Substitutions in a nanobody against a MoaD/ThiS family protein

The starting design is a 126-residue nanobody, modelled with all three CDR loops against a MoaD/ThiS family protein from Thermodesulfobacteriota. Every outcome here comes from scoring the interface of a predicted structure, so neither structures nor outcomes are measured.

Target sequence: MNPDPNTTIRMFGVLYTLRRQSGLPPTARVFIPPEGRHCLDIAREVRLPVDKIEGVFINHTAYPPDRIIMPGDRVAFIPTGVPGSDWLSYSLRKNQESRH

Starting nanobody: EVQLVESGGGLVQPGGSLRLSCAASGRTSSIFAMAWYRQAPGKGRELVAFISVSGRIAYADSVKGRFTISRDNAKNTLYLQMNSLRPEDTAVYYCVAMVFILREDEKNRLEPREYWGQGTLVTVSS

Co-folded model of the target and the binder:
């Protein structure tokens, strides 16, 4: 809280939209101590709705939202949604072609 | 970047069972969900079941109670246990792996990528 932020947290999809509606940027700068911080504690600190978090990308690997974030990690929160709620549904319509 | 190989399809009588497997290789750490789709002759592809990285599972209504999806992370293998098979389950079954590309532009979009296996034929006939 008092230390200078050292890690950037990226938000996408509905998480990004919620941030914009509150006048906040799509990224947040947070401090991660050497022992790390649980990703959901970070989400609460930056006021993200934890029930809308499906997972976390850390250094290009997808995890459940149960991981410890370390200083220097490249971090993105992934919003909930049925996989393909948008693009898998689009792929199904495209494959059928009767709807497009 | 991700390769998927299905196996376990075949001919089975109504009421029978089959277990499909899907071996994933390549950059499997970027996968956030996997699914089974099927395509019956003359029809479009439809979602059968999916499992996310958080362990959340969903099924199409037509297979609930008869099919079970599971994933063995140690073997990078997705399974579909199909019980009480019916003729309408006849289809080519596809394994699908779902990856989001994180677009760090001013819109912060998730760009989806999907990788498909070759399919395995399941025929349910007397």
């Amino acid at each position: 809280m008092n230390p200078d932020p050292n890690t950037t947290i990226r938000m996408f999809g509905v998480l990004y939209t919620l941030r914009r509606q509150s006048g906040l940027p799509p990224t947040a700068r947070v401090f991660i101590p050497p022992e790390g911080r649980h990703c959901l504690d970070i989400a609460r600190e930056v006021r993200l709705p934890v029930d809308k978090i499906e997972g976390v990308f850390i250094n290009h690997t997808a995890y459940p939202p149960d991981r410890i974030i370390m200083p220097g990690d490249r971090v993105a929160f992934i919003p909930t949604g049925v996989p393909g709620s948008d693009w898998l549904s689009y792929s199904l319509r495209k494959n059928q072609e009767s709807r497009h | 970047e991700v390769q998927l190989v299905e196996s376990g399809g075949g001919l089975v009588q109504p009421g029978g069972s089959l277990r499909l497997s899907c071996a994933a290789s390549g950059r499997t750490s970027s996968i956030f969900a996997m699914a089974w789709y099927r395509q019956a002759p003359g029809k479009g592809r439809e979602l059968v079941a999916f499992i996310s990285v958080s362990g959340r599972i969903a099924y199409a209504d037509s297979v609930k109670g008869r099919f079970t999806i599971s994933r063995d992370n140690a073997k990078n293998t997705l399974y579909l246990q199909m019980n009480s098979l019916r003729p309408e389950d006849t289809a080519v079954y596809y394994c699908v792996a779902m990856v989001f590309i994180l677009r760090e532009d001013e819109k912060n979009r998730l760009e989806p990528r999907e990788y498909w296996g070759q399919g395995t034929l399941v025929t349910v006939s007397s």

Numbering is sequential along each chain, with no antibody scheme applied. In CDR1, Ser29 meets the target's Thr61 and Ala62, and Phe32 rests on its Trp87. In CDR2, Ser52, Ser54 and Arg56 converge on target Glu54. CDR3 lays hydrophobic side chains on target Phe12, Phe57 and Ile78, while its Glu104 pairs with target Arg10 and Arg74. Each design is made from and compared with the parent, meaning the best design so far.

Problem 1. Binder Ser54 hydrogen-bonds to target Glu54. What does S54D do?

Solution. The design scores far below the parent and has no reliable predicted pose. Aspartate probably suffers because it replaces a hydrogen-bond donor with a negative charge beside another carboxylate.

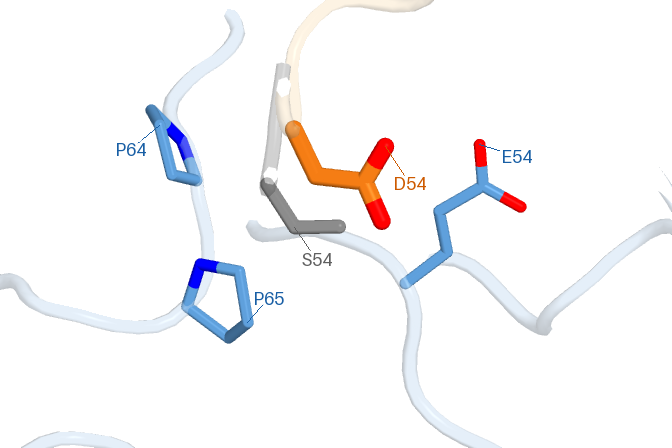
S54D beside target Glu54, Pro64 and Pro65, with the old side chain in gray, the new one in orange and target residues in blue. Here and below, any dashes link polar atoms that lie close in one sampled model; the discussion ignores those that don't recur across predictions.

Problem 2. Binder Ser29 lies against target Thr61 and shares a backbone hydrogen bond with Ala62, while binder Ser54 bonds to target Glu54. How does S29D + S54F fare?

Solution. It scores below the parent, and its placement is too uncertain to read contacts from. Phenylalanine cannot supply the serine's hydrogen bond, but either substitution could be responsible.

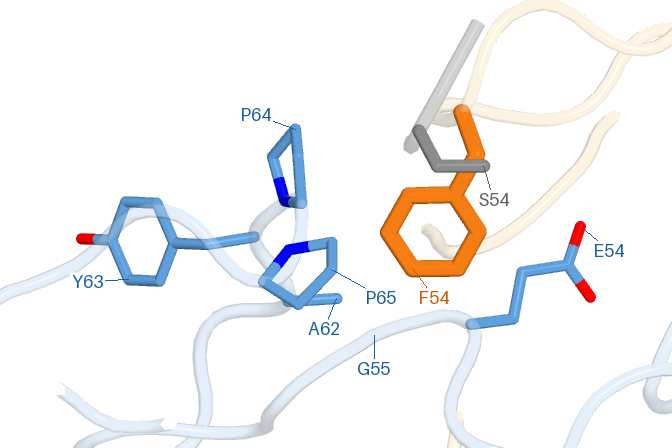
S54F with target Glu54, Gly55 and Ala62 through Pro65.

Problem 3. S29G removes the binder side chain that touches target Thr61. What follows?

Solution. The design scores about level with the parent, which is kept. The pose shifts and the Thr61 contact disappears, but the bond to target Ala62 survives, suggesting that the backbone matters more here than the side chain.

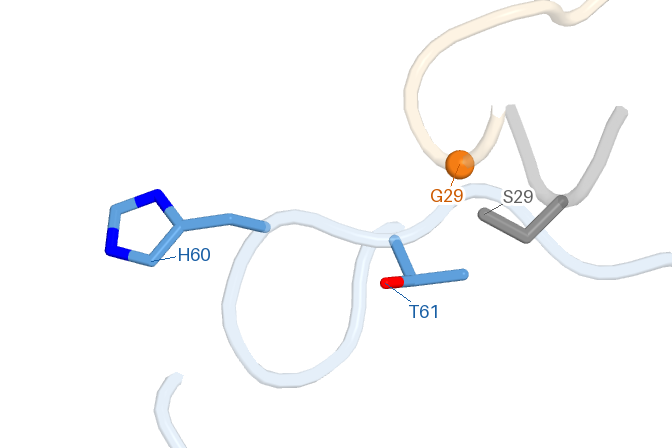
S29G near target His60 and Thr61.

Problem 4. In CDR3, Phe100 sits against target Ile78 and Trp87. How does F100L compare?

Solution. The modelled interface improves, and this design becomes the parent. In a shifted pose, Leu100 contacts target Phe57 and Val82, and binder Phe32 gains contact with target Glu54. A smaller side chain that is still hydrophobic may let the loops settle more comfortably on this nonpolar surface.

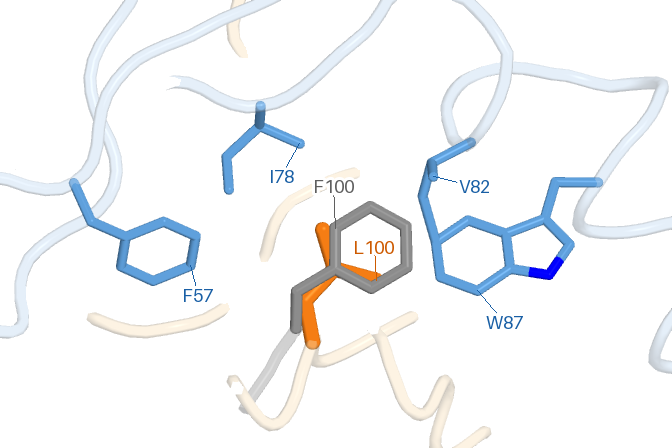
F100L among target Phe57, Ile78, Val82 and Trp87.

Problem 5. Arg113 in CDR3 has no persistent contact with the target. What comes of reversing its charge with R113E?

Solution. The score is essentially unchanged, so the parent stays. Glu113 also lacks a steady partner. The pose moves, with binder Ser30 gaining a bond to the backbone of target His60 and binder Phe32 leaving target Glu54, Gly55 and Phe57. Such gains and losses may offset each other.

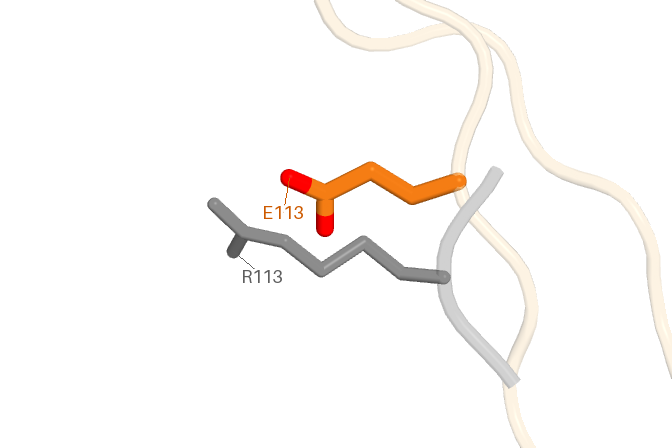
R113E, with no target residue near enough to draw.

Problem 6. Binder Ser30 grazes target Phe57, His60 and Ala62, and binder Lys107 grazes target Tyr16. Where does S30G + K107R land?

Solution. It roughly ties with the parent and is set aside. Both new residues remain at the fringe, which probably explains their small effect. Elsewhere, binder Glu114 gains a hydrogen bond to target Trp87, while binder Leu100 loses target Val82.

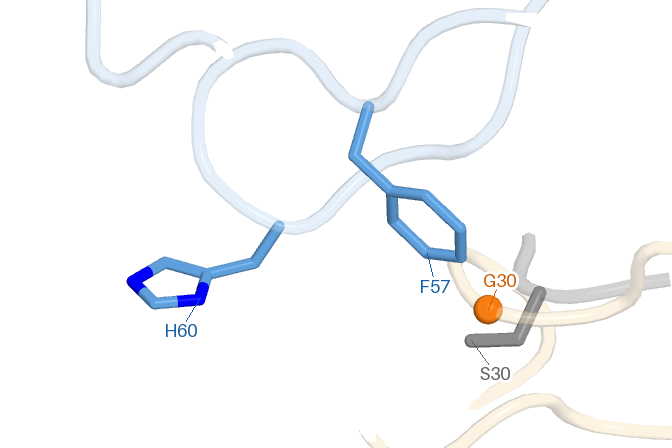
S30G near target Phe57 and His60.

Problem 7. Binder Ser52 hydrogen-bonds to target Glu54, and the backbone of binder Glu106 bonds to target Tyr16. What is the effect of S52T + E106I?

Solution. This design scores above the parent, and both substitutions are carried forward. Thr52 keeps the bond to Glu54, whereas Ile106 makes no lasting target contact. Threonine's branch might steady the hydroxyl, or isoleucine might alter how CDR3 sits, but the contacts do not explain the gain and neither substitution can take sole credit.

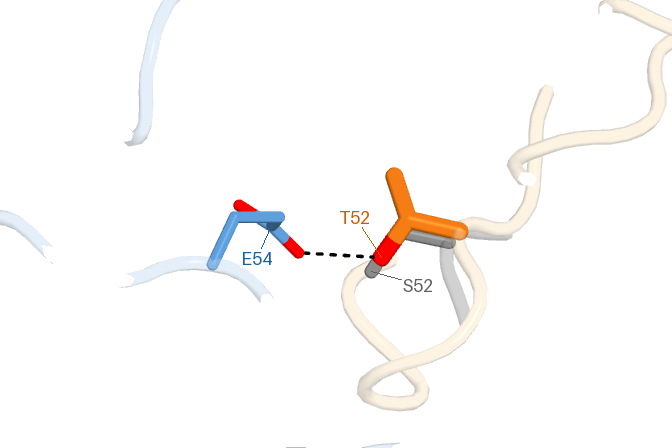
S52T beside target Glu54.

Problem 8. Leu110 in CDR3 nestles against target Phe12, Ile78, Pro79 and Val82. How does the interface respond to L110F?

Solution. The modelled interface deteriorates sharply. Phe110 reaches target Phe12, Phe57 and Val82, but the pose shifts. Binder Ser29 loses target Thr61 and its backbone bond to Ala62, and binder Phe32 loses target Phe57. The ring may be too bulky for this site, levering CDR1 out of place.

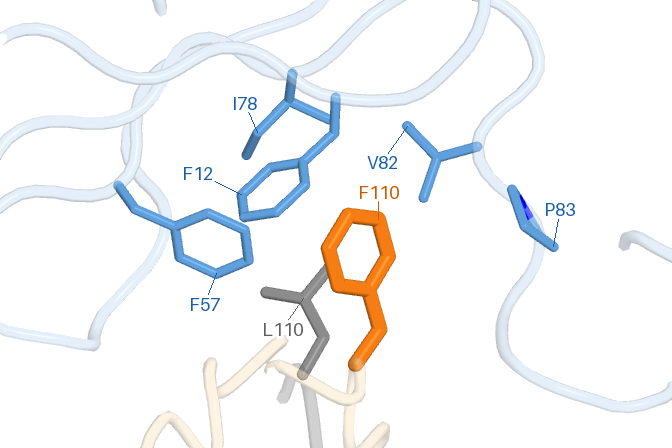
L110F, with the old binder laid onto the new pose, among target Phe12, Phe57, Ile78, Val82 and Pro83.

Problem 9. Binder Phe32 now covers target Glu54, Gly55, Phe57, Ile78 and Val82, while binder Lys107 skims target Tyr16. What happens with F32N + K107R?

Solution. The pair scores below the parent. Asn32 only brushes the patch that the ring covered, and Arg107 remains marginal. Lost hydrophobic packing at position 32 is the likelier cause, since K107R was tolerated in an earlier pair, although F32N is not tested alone.

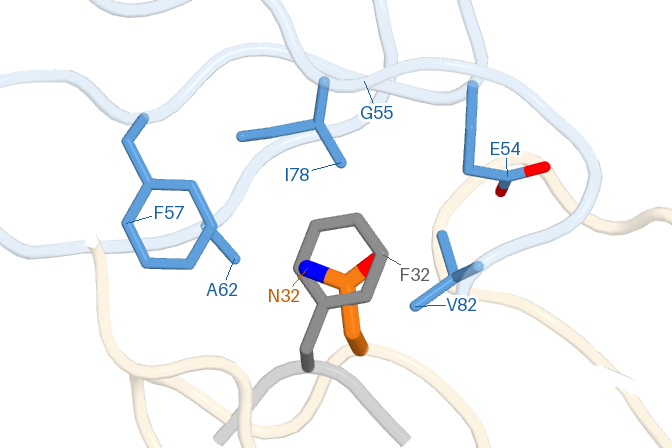
F32N among target Glu54, Gly55, Phe57, Ala62, Ile78 and Val82.

Problem 10. Binder Arg113 still has no steady target partner. What does R113E do in the current parent?

Solution. Again the score hardly moves, and the parent is retained. Glu113 stays unengaged, so charge here seems unimportant. A contact between binder Val96 and target Trp87 disappears at no evident cost.

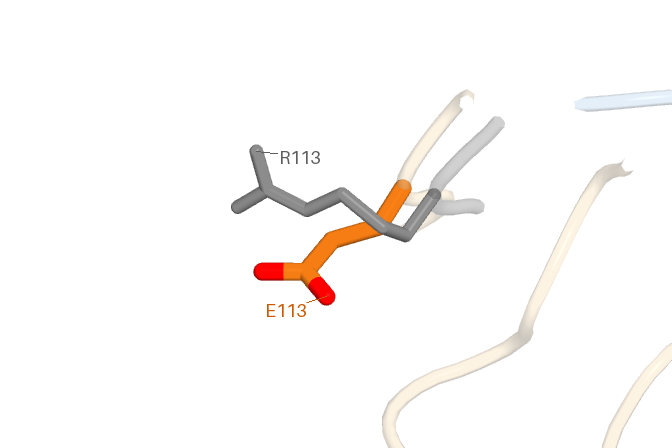
R113E, with no target residue within drawing distance.

Problem 11. Lys107 in CDR3 makes only glancing contact with target Tyr16. How does K107G score?

Solution. It scores about the same as the parent and is not adopted. Gly107 still skims Tyr16, binder Met98 gains target Leu88, and binder Val96 loses target Trp87. The lysine side chain apparently contributes little.

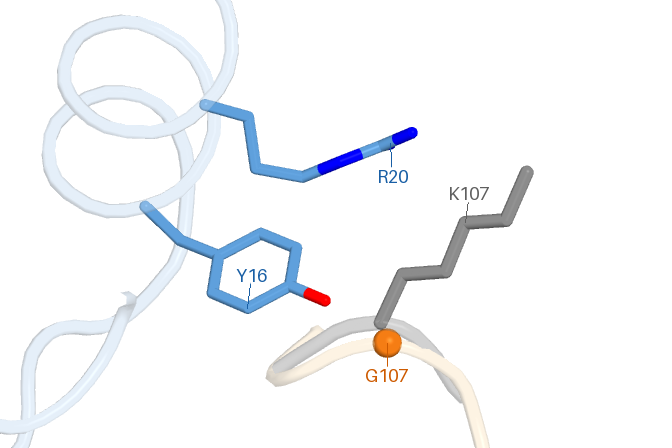
K107G near target Tyr16 and Arg20.

Problem 12. Binder Phe32 spans target Glu54, Gly55, Phe57, Ile78 and Val82, and binder Leu102 rests on target Phe12 and Phe57. What results from F32L + L102P?

Solution. The design falls far below the parent. Leu32 retains only Ile78, while Pro102 still touches both target rings. Binder Leu100 also loses target Phe57. Reduced coverage at position 32, proline's restriction of the CDR3 backbone, or both could account for the drop.

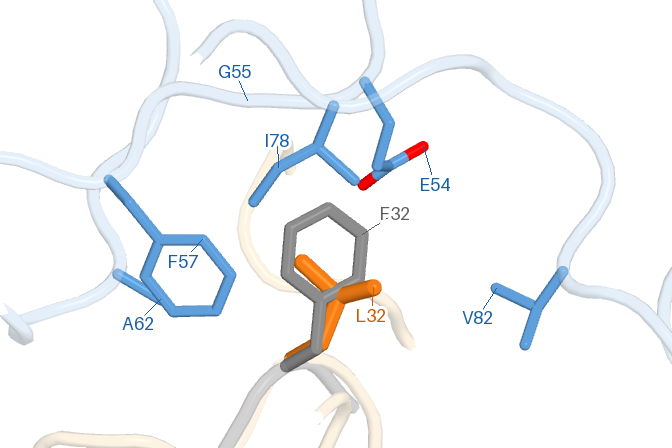
F32L among target Glu54, Gly55, Phe57, Ala62, Ile78 and Val82.

Problem 13. Arg109 in CDR3 scarcely reaches target Phe12. What does R109I change?

Solution. The modelled interface holds steady, and the parent stays. Ile109 is just as peripheral, and binder Val96 loses target Trp87. A hydrophobic side chain probably offers little where it is not buried against the target.

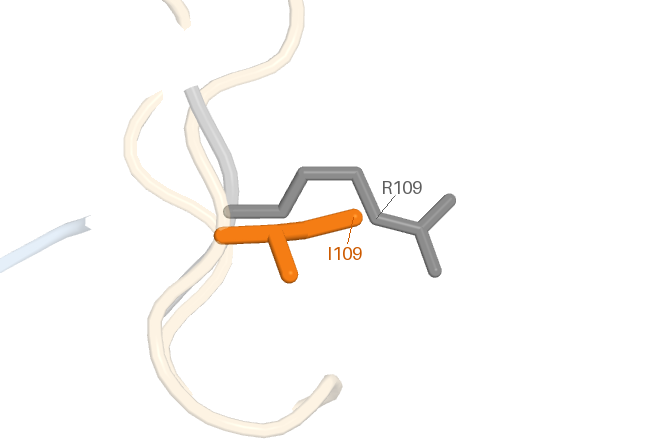
R109I, with no target residue close enough to show.

Problem 14. Binder Ser54 both touches and hydrogen-bonds to target Glu54. How does S54T, which adds a methyl group, compare?

Solution. It scores below the parent. Thr54 keeps those interactions and adds contact with target Pro64. Binder Val96 loses target Trp87, but that also happens in neutral designs, so the contacts give no clear explanation. Together with the aspartate and phenylalanine designs, the result suggests a preference for a small, unbranched hydrogen-bond donor.

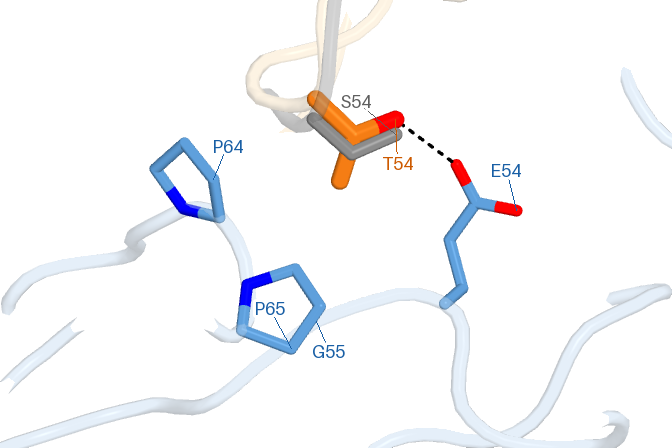
S54T beside target Glu54, Gly55, Pro64 and Pro65.

Problem 15. In this parent, Phe50 of CDR2 lies against the target's helical Trp87 and Leu88. What follows from F50I?

Solution. The modelled interface deteriorates. Ile50 keeps Trp87 but not Leu88, and binder Ala35 and Val96 both lose Trp87. New contacts with target Ser91 and Pro83 form elsewhere, yet the broad ring probably fills this space better than isoleucine does.

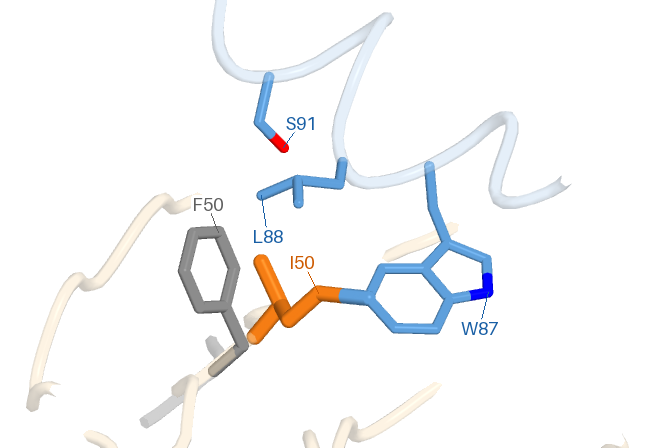
F50I with target Trp87, Leu88 and Ser91.

Problem 16. Binder Ser30 lightly touches target Phe57, His60 and Ala62. How does S30G fare alone?

Solution. The score is on a par with that of the parent, which is kept. Gly30 still brushes Phe57 and His60, and binder Ser29 gains a hydrogen bond to the His60 backbone. The side chain at position 30 seems dispensable in this pose.

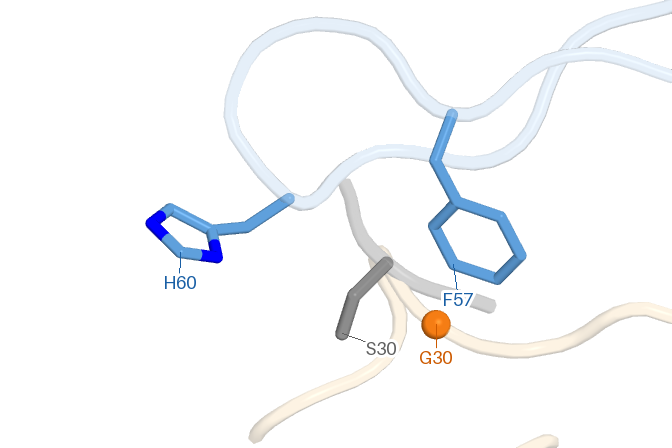
S30G beside target Phe57 and His60.

Problem 17. Binder Leu110 contacts target Phe12, Ile78, Pro79 and Val82. What is the effect of L110T?

Solution. The design scores above the parent and replaces it. Thr110 sits against target Arg10 and Phe12 and hydrogen-bonds to the backbone of Met11. As the pose shifts, binder Ser29 and Ser30 bond to the backbone of target His60, although binder Phe32 leaves target Glu54 and Phe57. Set beside L110F, this suggests that the site suits a compact residue whose hydroxyl can pair with the target's backbone.

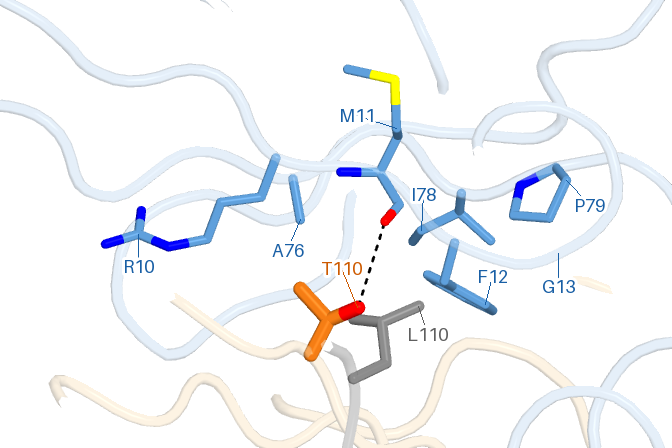
L110T with target Arg10, Met11, Phe12, Ile78 and Pro79.

The best design overall carries S52T + F100L + E106I + L110T. It scores far above the starting design, and its interface is predicted with confidence.

Final nanobody: EVQLVESGGGLVQPGGSLRLSCAASGRTSSIFAMAWYRQAPGKGRELVAFITVSGRIAYADSVKGRFTISRDNAKNTLYLQMNSLRPEDTAVYYCVAMVLILREDIKNRTEPREYWGQGTLVTVSS

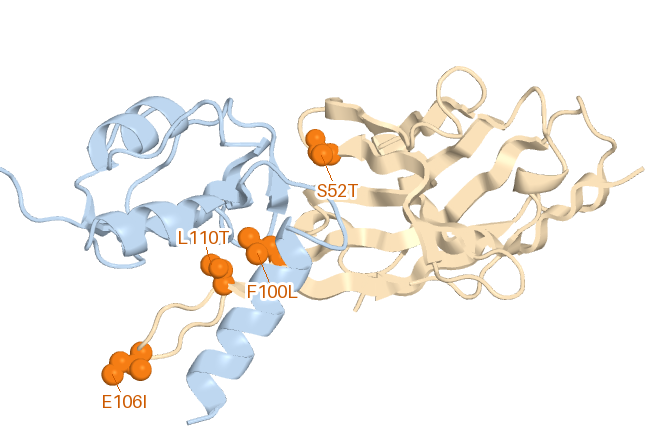
The whole final complex, with the target in pale blue, the binder in pale orange and side chains that differ from the start as orange spheres.

The predictions favor a binder that covers the target's hydrophobic Phe12, Phe57, Ile78, Val82 and Trp87 with side chains of suitable size. That means aromatic rings at binder positions 32 and 50, leucine in preference to phenylalanine at 100, and leucine retained at 102. At 110, they favor a small threonine that can reach the backbone of target Met11.

Around this patch, the favored design supplies polar partners. Hydroxyls at binder positions 52 and 54 join Arg56 around target Glu54, binder Glu104 forms salt bridges with target Arg10 and Arg74, and CDR1 bonds to the target backbone at His60 and Ala62. Binder positions 107, 109 and 113 tolerate the substitutions tried. The predictions argue against negative charge or extra bulk at 54, a large ring at 110 and trading the ring at 50 for isoleucine. Less certainly, because they appear only in paired substitutions, a smaller residue at 32 and proline at 102 are also best avoided.